Q: A glutamate on one helix of bacterial acyl carrier protein faces an antibody Fv, with another glutamate close by on the antibody's side.
The target sequence is: MSQVNQRVRQLLSDVLGVPVEQIGEKATRDDFQNWDSAANVQLLMAIEGEFGVTLSVDDAADLLSVELIVAILTERGVS
The starting Fv is: VH: EVQLQQSGPELVKPGASVKISCKTSGYTFTDHNIYWVKQSLGKSLEWIGGNLISVGRTTYKQFFKGKATLTVDKSSSTAYMELRSLTSEDSAVYYCARESEESPEVMDFWGQGTSVTVSS VL: DIVMTQSQKFMSTSVGDRVSVTCKSSQNIENFLAWYQQKPGQSPKALIYSASSRFSGVPDHFTGSGSGTDFTLTISNVQSADLAEYFCQQYFNDPLTFGGGTKLEIK

The predicted pose of the binder on its target:
């Protein structure tokens, strides 16, 4: 399991208030009712802080699943 | 019953391009990513990149950007890798492999391999 | 890139023996380590994920152990069918990287 996936799931756990064990490696926004627009603002800031990146507007619009977030981070050179 | 069937061997001249197909069966194509791996004689396995099919993205090891192009045809459950501007250093066996359900980025089922030989 | 080192390129053993294939990473990779078997003329087959978990259908005489930087694949009661090359692979960080392989010969 990629350590980036694990770190993204931990950030999502912190933002949503859900145990990380309940957040699958393929978890999507549809899996959690509290993963709304306000949560995504918090998630964006958490991701940028954790990984030291600045995400574009298009990247921020794609915070829709753990897999997609990890793919975006990989494209930005995070490993 | 999971199978990844790769296209046959290629013998080509320097500067040519090849397109390797990887036809999958026995599972839902969009449920698993496909990775590509190079195995050169006397060298280890080298990860090329992946068709991230579930999220509609493609990832590459930096060295292979510009060398490899990864595409999919969902209607035929087939992944493709095109290698361009071939040199003798590209001579290898190339594998497609399915990302496992048990652990992302571990490849549980592999194609039979496609031998590419670049001759002068 | 994370370098995976398999210090023994060749190992020779006999049926019934116990053999250990080692793999060392250039940095801490926690348990993000897989093992593959490649028999002569065949494609690789996944044996182990998460350092110690066997894939379904993998015989239980294959045992993965270790964490951090030092990993071991132990093959107990070696069979003639275990003639193969064994590779470790890290998946802690991209790019994914493999060890150089260990060829197991059976006397």
């Amino acid at each position: 399991m990629s350590q980036v996936n694990q770190r993204v799931r931990q950030l999502l756990s912190d933002v949503l208030g859900v145990p990380v064990e309940q957040i699958g490696e393929k978890a999507t926004r549809d899996d959690f009712q509290n993963w709304d627009s306000a949560a995504n603002v918090q998630l964006l800031m958490a991701i940028e802080g954790e990984f030291g990146v600045t995400l574009s507007v298009d990247d921020a619009a794609d915070l829709l699943s753990v897999e997609l977030i990890v793919a975006i981070l990989t494209e930005r050179g995070v490993s | 019953e999971v199978q990844l069937q790769q296209s046959g061997p290629e013998l080509v001249k320097p500067g040519a391009s090849v397109k390797i197909s990887c036809k999958t069966s026995g599972y839902t194509f969009t449920d698993h990513n496909i990775y590509w791996v190079k195995q050169s004689l006397g060298k280890s396995l080298e990860w090329i990149g992946g068709n991230l099919i579930s999220v509609g993205r493609t990832t590459y090891k930096q060295f292979f950007k510009g060398k490899a192009t990864l595409t999919v045809d969902k209607s035929s459950s087939t992944a493709y890798m095109e290698l361009r501007s071939l040199t003798s250093e590209d001579s290898a066996v190339y594998y497609c492999a399915r990302e496992s359900e048990e652990s992302p980025e571990v490849m549980d089922f592999w194609g039979q391999g496609t031998s590419v030989t670049v001759s002068s | 890139d994370i370098v995976m080192t398999q210090s023994q390129k060749f190992m020779s053993t006999s049926v019934g023996d116990r053999v250990s294939v080692t793999c060392k990473s250039s940095q801490n990779i926690e348990n993000f380590l897989a093992w593959y078997q490649q028999k002569p003329g065949q494609s690789p087959k996944a044996l182990i994920y998460s350092a110690s978990s066997r894939f379904s259908g993998v015989p239980d005489h294959f045992t993965g152990s270790g964490s951090g930087t030092d990993f071991t694949l132990t093959i107990s009661n070696v069979q003639s069918a275990d003639l193969a090359e064994y590779f470790c692979q890290q998946y802690f960080n991209d790019p994914l990287t493999f060890g150089g392989g260990t060829k197991l010969e059976i006397k």
How do they meet?

A: Every structure and binding outcome here comes from prediction, and none is measured. Numbering runs sequentially along each chain, with HC for the antibody's heavy chain and LC for its light chain. Residues without either label are the target's.

That glutamate, E67, hydrogen-bonds to HC S54 and lies near HC E99. HC V55 rests against E67 and L68, HC R57 forms salt bridges with D62 and E75, and HC P104 touches E25. LC F32, F92 and N93 gather around Q3, near the target's N terminus.

Q: Is HC E99Y predicted to gain or lose affinity?

A: It is predicted to lose affinity. Tyrosine removes the like charge near E67 but finds no lasting contact of its own. Relieving repulsion would ordinarily help, so these contacts don't explain the loss.

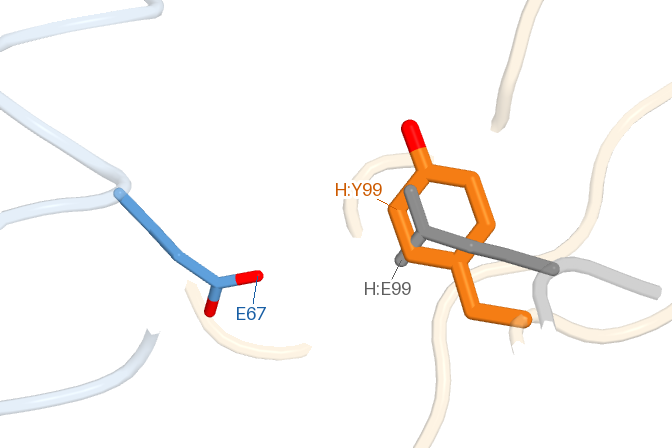
HC E99Y beside E67, with the old side chain gray, the new one orange and target residues blue. Only one of the repeated predictions is pictured each time, with dashes for its possible hydrogen bonds; the text counts only contacts that most of the models share.

Q: Is LC Y91L predicted to bind more tightly, and so worth synthesizing?

A: Probably not, as predicted binding looks unchanged. Tyrosine and leucine both only graze M1 and S2, so little seems to depend on the ring here.

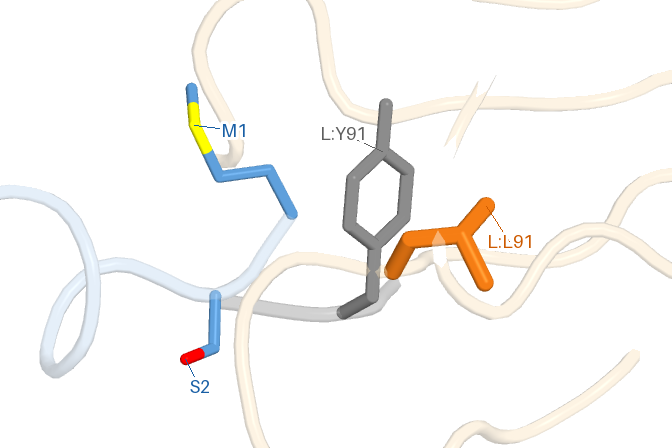
LC Y91L with M1 and S2.

Q: Are HC R57H, HC P104H and LC F92N together expected to increase affinity?

A: No, a large decrease is expected, with no reliable bound structure. Histidine is shorter than arginine and mostly neutral, a poor substitute between D62 and E75. But the proline against E25 and the ring against Q3 also go, so no single change takes the blame.

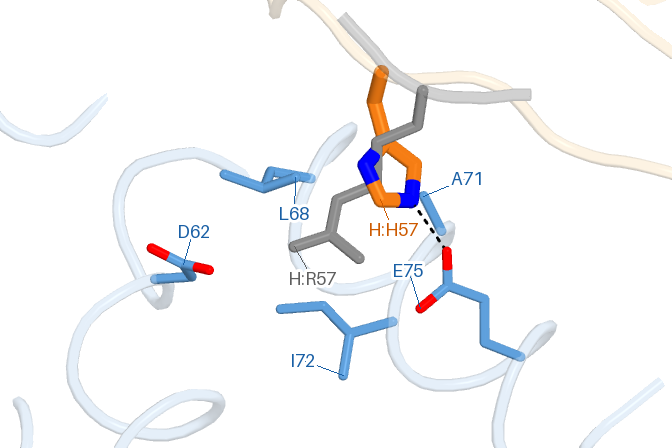
HC R57H with D62, L68 and E75.

Q: Which way does HC E105I move the predicted affinity?

A: Sharply down, and the modelled Fv no longer docks convincingly. The glutamate only brushes S2, too little to explain this. Isoleucine might disturb the shape of the CDR-H3 loop.

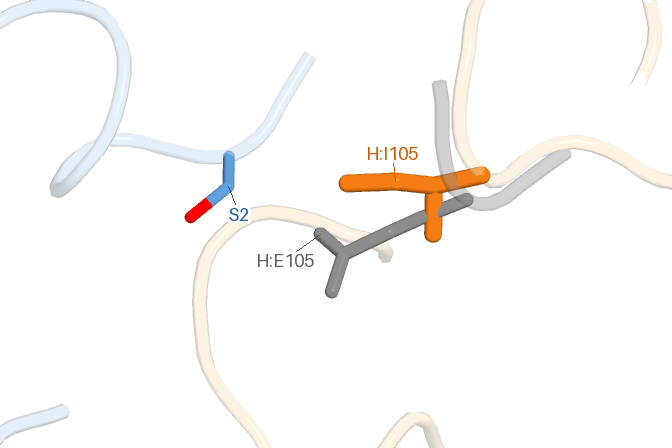
HC E105I near S2, overlaid on the earlier pose.

Q: Is a variant with HC E99R, HC E105H and LC Y91N worth making?

A: No, it is predicted to bind far worse, and its placement is uncertain. Arginine near E67 sounds complementary, but it arrives with changes to two residues bordering the N terminus. Both HC glutamates have already fared badly when replaced singly, so either could contribute.

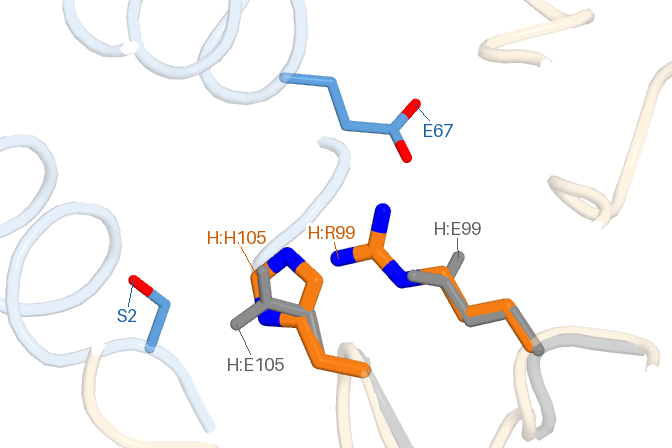
HC E105H and E99R near S2 and E67, overlaid on the earlier pose.

Q: Is HC R57Q expected to raise affinity?

A: No, a steep drop is expected, and no dependable pose emerges. Arginine pairs with D62 and E75 while lying against L68. Glutamine can hydrogen-bond but is shorter and uncharged, so this single change suggests the acidic patch needs a long, positive partner.

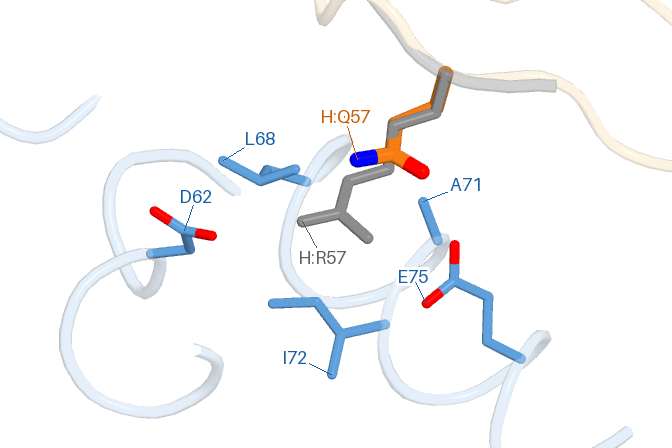
HC R57Q with D62, L68 and E75.

Q: How do you assess HC L52P, S54H and V55L together?

A: They are predicted to lose a great deal of affinity, leaving the binding arrangement unresolved. Originally the leucine skims A71, the serine bonds to E67 and the valine covers E67 and L68. Proline could distort CDR-H2, or the larger neighbours could crowd the helix.

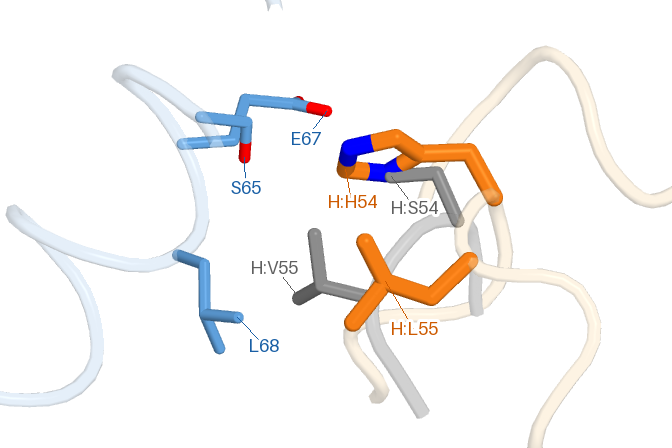
HC V55L and S54H near E67 and L68, overlaid on the earlier pose.

Q: Would HC V55E, HC R57A and LC N93S be worth synthesizing?

A: No, predicted binding is far weaker, without a credible complex. The variant removes the arginine's salt bridges, puts an acid beside E67 and shortens the side chain that bonds to Q3. Any of these could hurt.

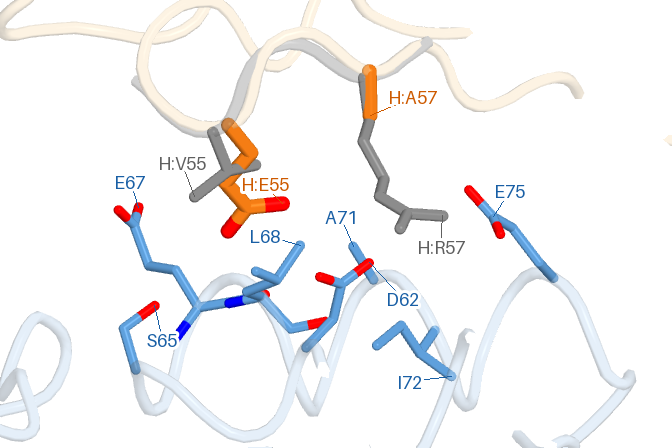
HC R57A and V55E near D62, E67, L68 and E75, overlaid on the earlier pose.

Q: Is an increase expected from LC F32Y?

A: No, no real change is expected. Phenylalanine lies against S2 and Q3, whereas tyrosine keeps S2, gives up Q3 and hydrogen-bonds to Q6. The trade seems even, and the starting Fv remains the best design so far.

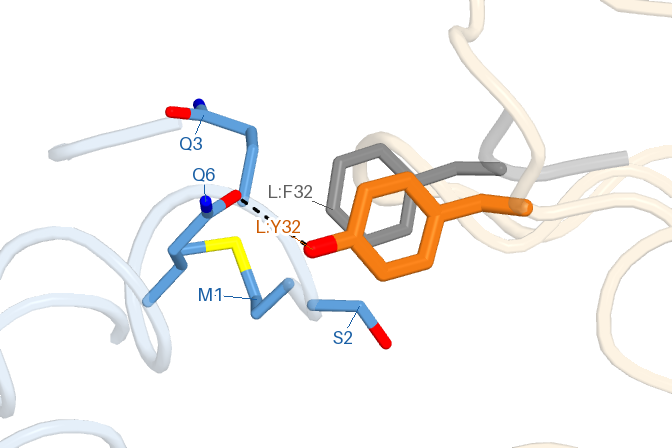
LC F32Y with S2, Q3 and Q6.

Q: Does HC P104M gain or lose predicted affinity?

A: It is predicted to gain, and becomes the best design so far. Proline touches only E25. Methionine lies along E25, K26 and E67, and its backbone hydrogen-bonds to E25. A long, flexible side chain can cover the carbon stems of charged residues, and replacing proline frees a backbone NH. Together these plausibly outweigh LC F32 losing touch with Q3.

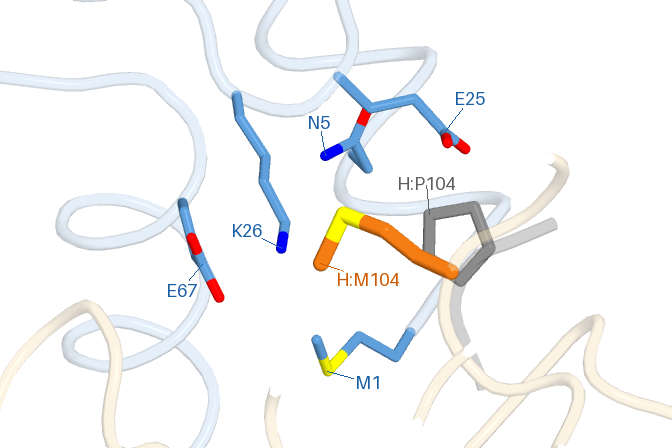
HC P104M with E25, K26 and E67.

Q: On that background, are HC S54G, HC V55I and LC F92Y worth making?

A: Yes, the variant is predicted to bind more tightly, and all three changes carry forward. Glycine gives up the serine's hydrogen bond to E67. Isoleucine covers E67 and L68 as valine does, perhaps more fully. Tyrosine keeps the packing on Q3 and the backbone bonds with M1, S2 and Q3. With no new partners, the source of the gain is unclear.

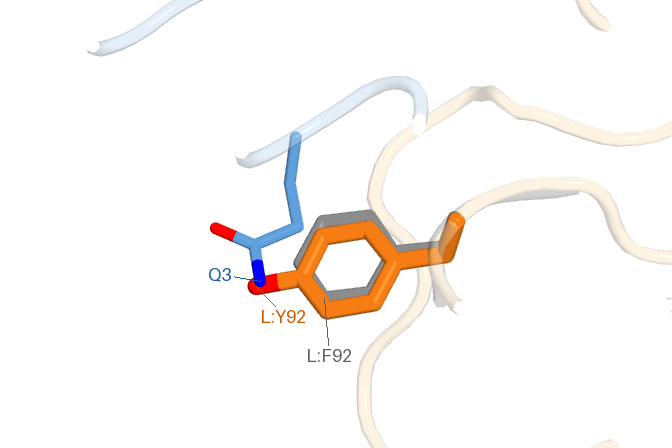
LC F92Y with Q3.

Q: Are HC R57E, LC Y92A and LC N93L expected to improve on that?

A: No, a large decrease is expected, and the Fv finds no trustworthy position. Glutamate would face the like charges of D62 and E75. Alanine removes the ring against Q3, and leucine's side chain cannot hydrogen-bond to it. Both ends of the interface probably suffer.

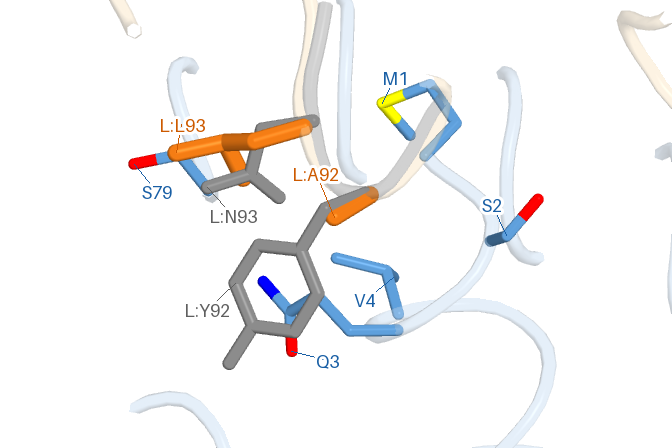
LC Y92A and N93L near Q3 and S79, overlaid on the earlier pose.

Q: Is LC S53T likely to gain or lose?

A: Likely neither, as predicted affinity holds. Neither serine nor threonine keeps any contact with the target from this spot in CDR-L2, and the change is not kept.

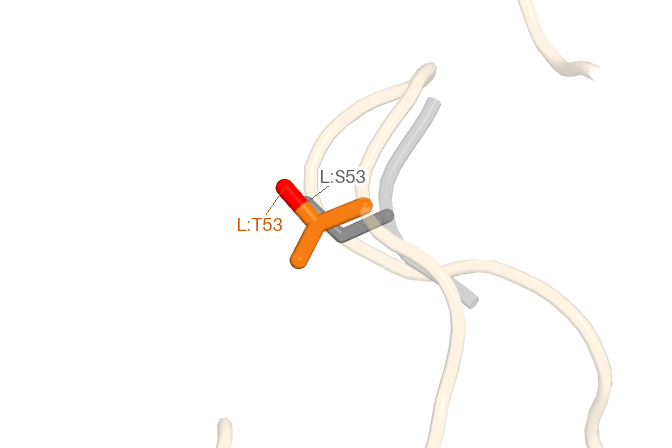
LC S53T, with no target residue close enough to draw.

Q: Is it worth synthesizing HC I55L with LC F32Y and LC D94G?

A: No, it is predicted to bind worse. Leucine still covers E67 and L68, but tyrosine only skims S2 and Q6, and glycine gives up the aspartate's contact with M1, just brushing S79. A hydrogen bond from LC E30 to Q6 also goes. A looser hold on the N terminus may be responsible, though no change is isolated.

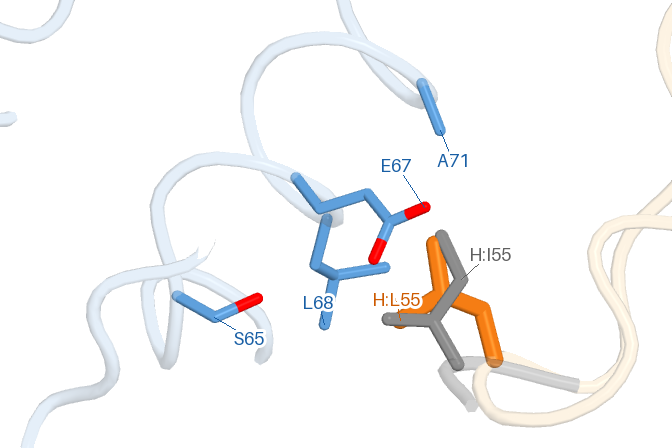
HC I55L with E67 and L68.

Q: Is HC N33M expected to increase affinity?

A: No, a large decrease is expected. In the best design so far, this CDR-H1 asparagine hydrogen-bonds to E67. Methionine has no side-chain donor and makes no stable contact, and the LC E30 bond to Q6 also disappears. The carboxylate of E67 seems to need a polar partner here.

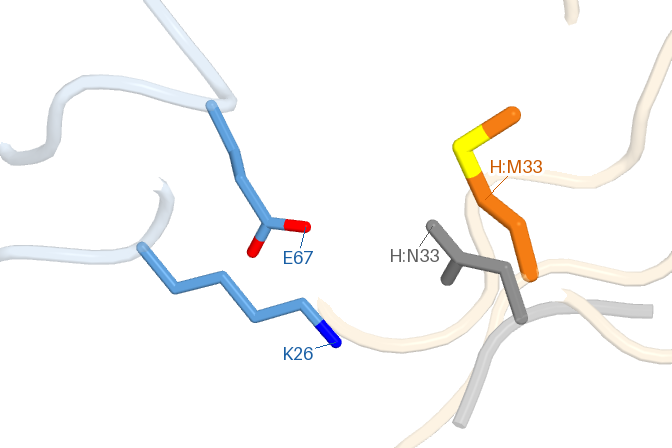
HC N33M with K26 and E67.

Q: What is the outlook for HC L52H, HC I55Q and LC D94I?

A: They are predicted to lose much affinity, with no well-defined complex. Polar residues replace the leucine at the edge of E67 and A71 and the isoleucine against E67 and L68, while the aspartate by M1 becomes hydrophobic. Losing nonpolar cover on L68 is one possible cause.

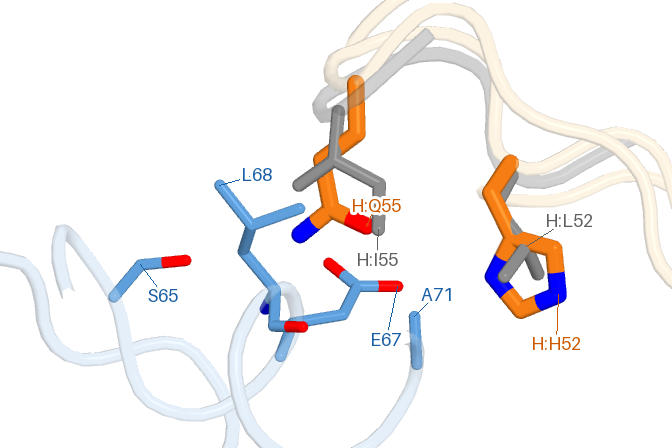
HC I55Q and L52H near E67, L68 and A71, overlaid on the earlier pose.

Q: Is LC D94H alone worth making?

A: No, its modelled binding is weaker. Histidine keeps the contact with M1 and adds a hydrogen bond to its backbone, but HC E105 loses the bonds it now makes to the side chain and backbone of S2. The local gain may not cover that cost.

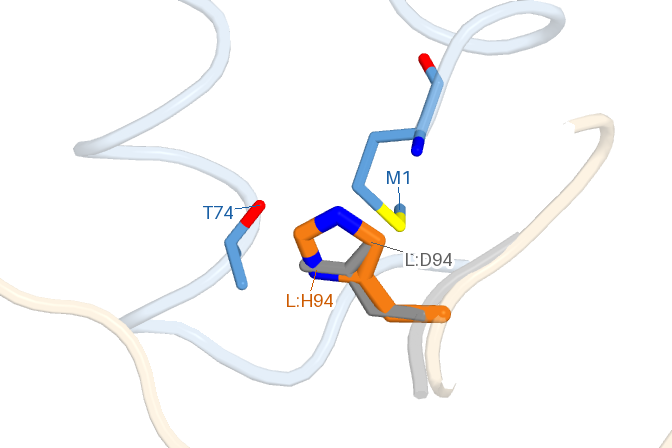
LC D94H with M1 and T74.

Q: Are LC F32M, D94H and L96P together expected to increase affinity?

A: Yes, an increase is expected, and all three are kept. Methionine reaches S2, Q3 and Q6, where phenylalanine meets only S2. Histidine now rests on T74 instead of M1, and position 96 stays out of contact. M1 gains packing from LC Y91 and a backbone bond from HC S103, while the HC E105 bonds to S2 and the LC E30 bond to Q6 are lost. Since LC D94H alone fares worse, the gain appears to need one or both companions, perhaps through a resettling of the N terminus.

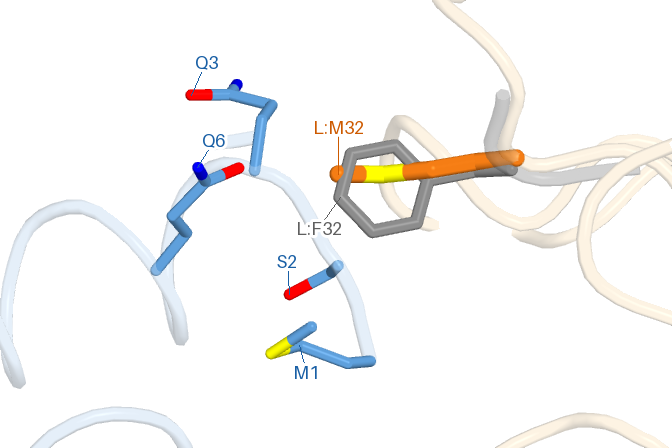
LC F32M with S2, Q3 and Q6.

Q: Which design is best overall?

A: That last variant, which carries HC S54G, V55I and P104M with LC F32M, F92Y, D94H and L96P. It is predicted to bind far better than the start, with a confidently modelled interface.
Its sequence is: VH: EVQLQQSGPELVKPGASVKISCKTSGYTFTDHNIYWVKQSLGKSLEWIGGNLIGIGRTTYKQFFKGKATLTVDKSSSTAYMELRSLTSEDSAVYYCARESEESMEVMDFWGQGTSVTVSS VL: DIVMTQSQKFMSTSVGDRVSVTCKSSQNIENMLAWYQQKPGQSPKALIYSASSRFSGVPDHFTGSGSGTDFTLTISNVQSADLAEYFCQQYYNHPPTFGGGTKLEIK

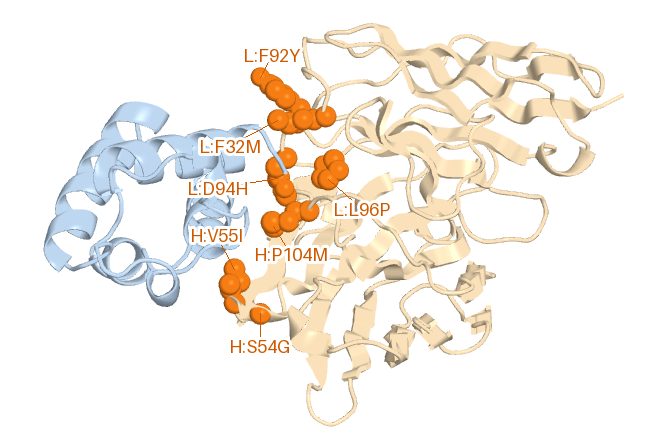
The final complex, with the target pale blue, the binder pale orange and side chains that differ from the start as orange spheres.

Q: What does this target want from a binder?

A: The predictions favor meeting its acidic face with arginine at HC 57, bridging D62 and E75, and asparagine at HC 33, bonding to E67. They favor a branched hydrophobic residue at HC 55 against L68, and methionine at HC 104 across E25, K26 and E67. HC E99 is best kept despite its nearness to E67, and in the final design it forms a salt bridge with K26.

Around Q3, they favor an aromatic residue at LC 92, asparagine at LC 93 and flexible methionine at LC 32, though these are supported only in combinations. Backbone hydrogen bonds to M1 and Q3 complete the grip.

They argue against removing the charge at HC 57 or the donor at HC 33, putting isoleucine at HC 105, or adding LC D94H without its companions.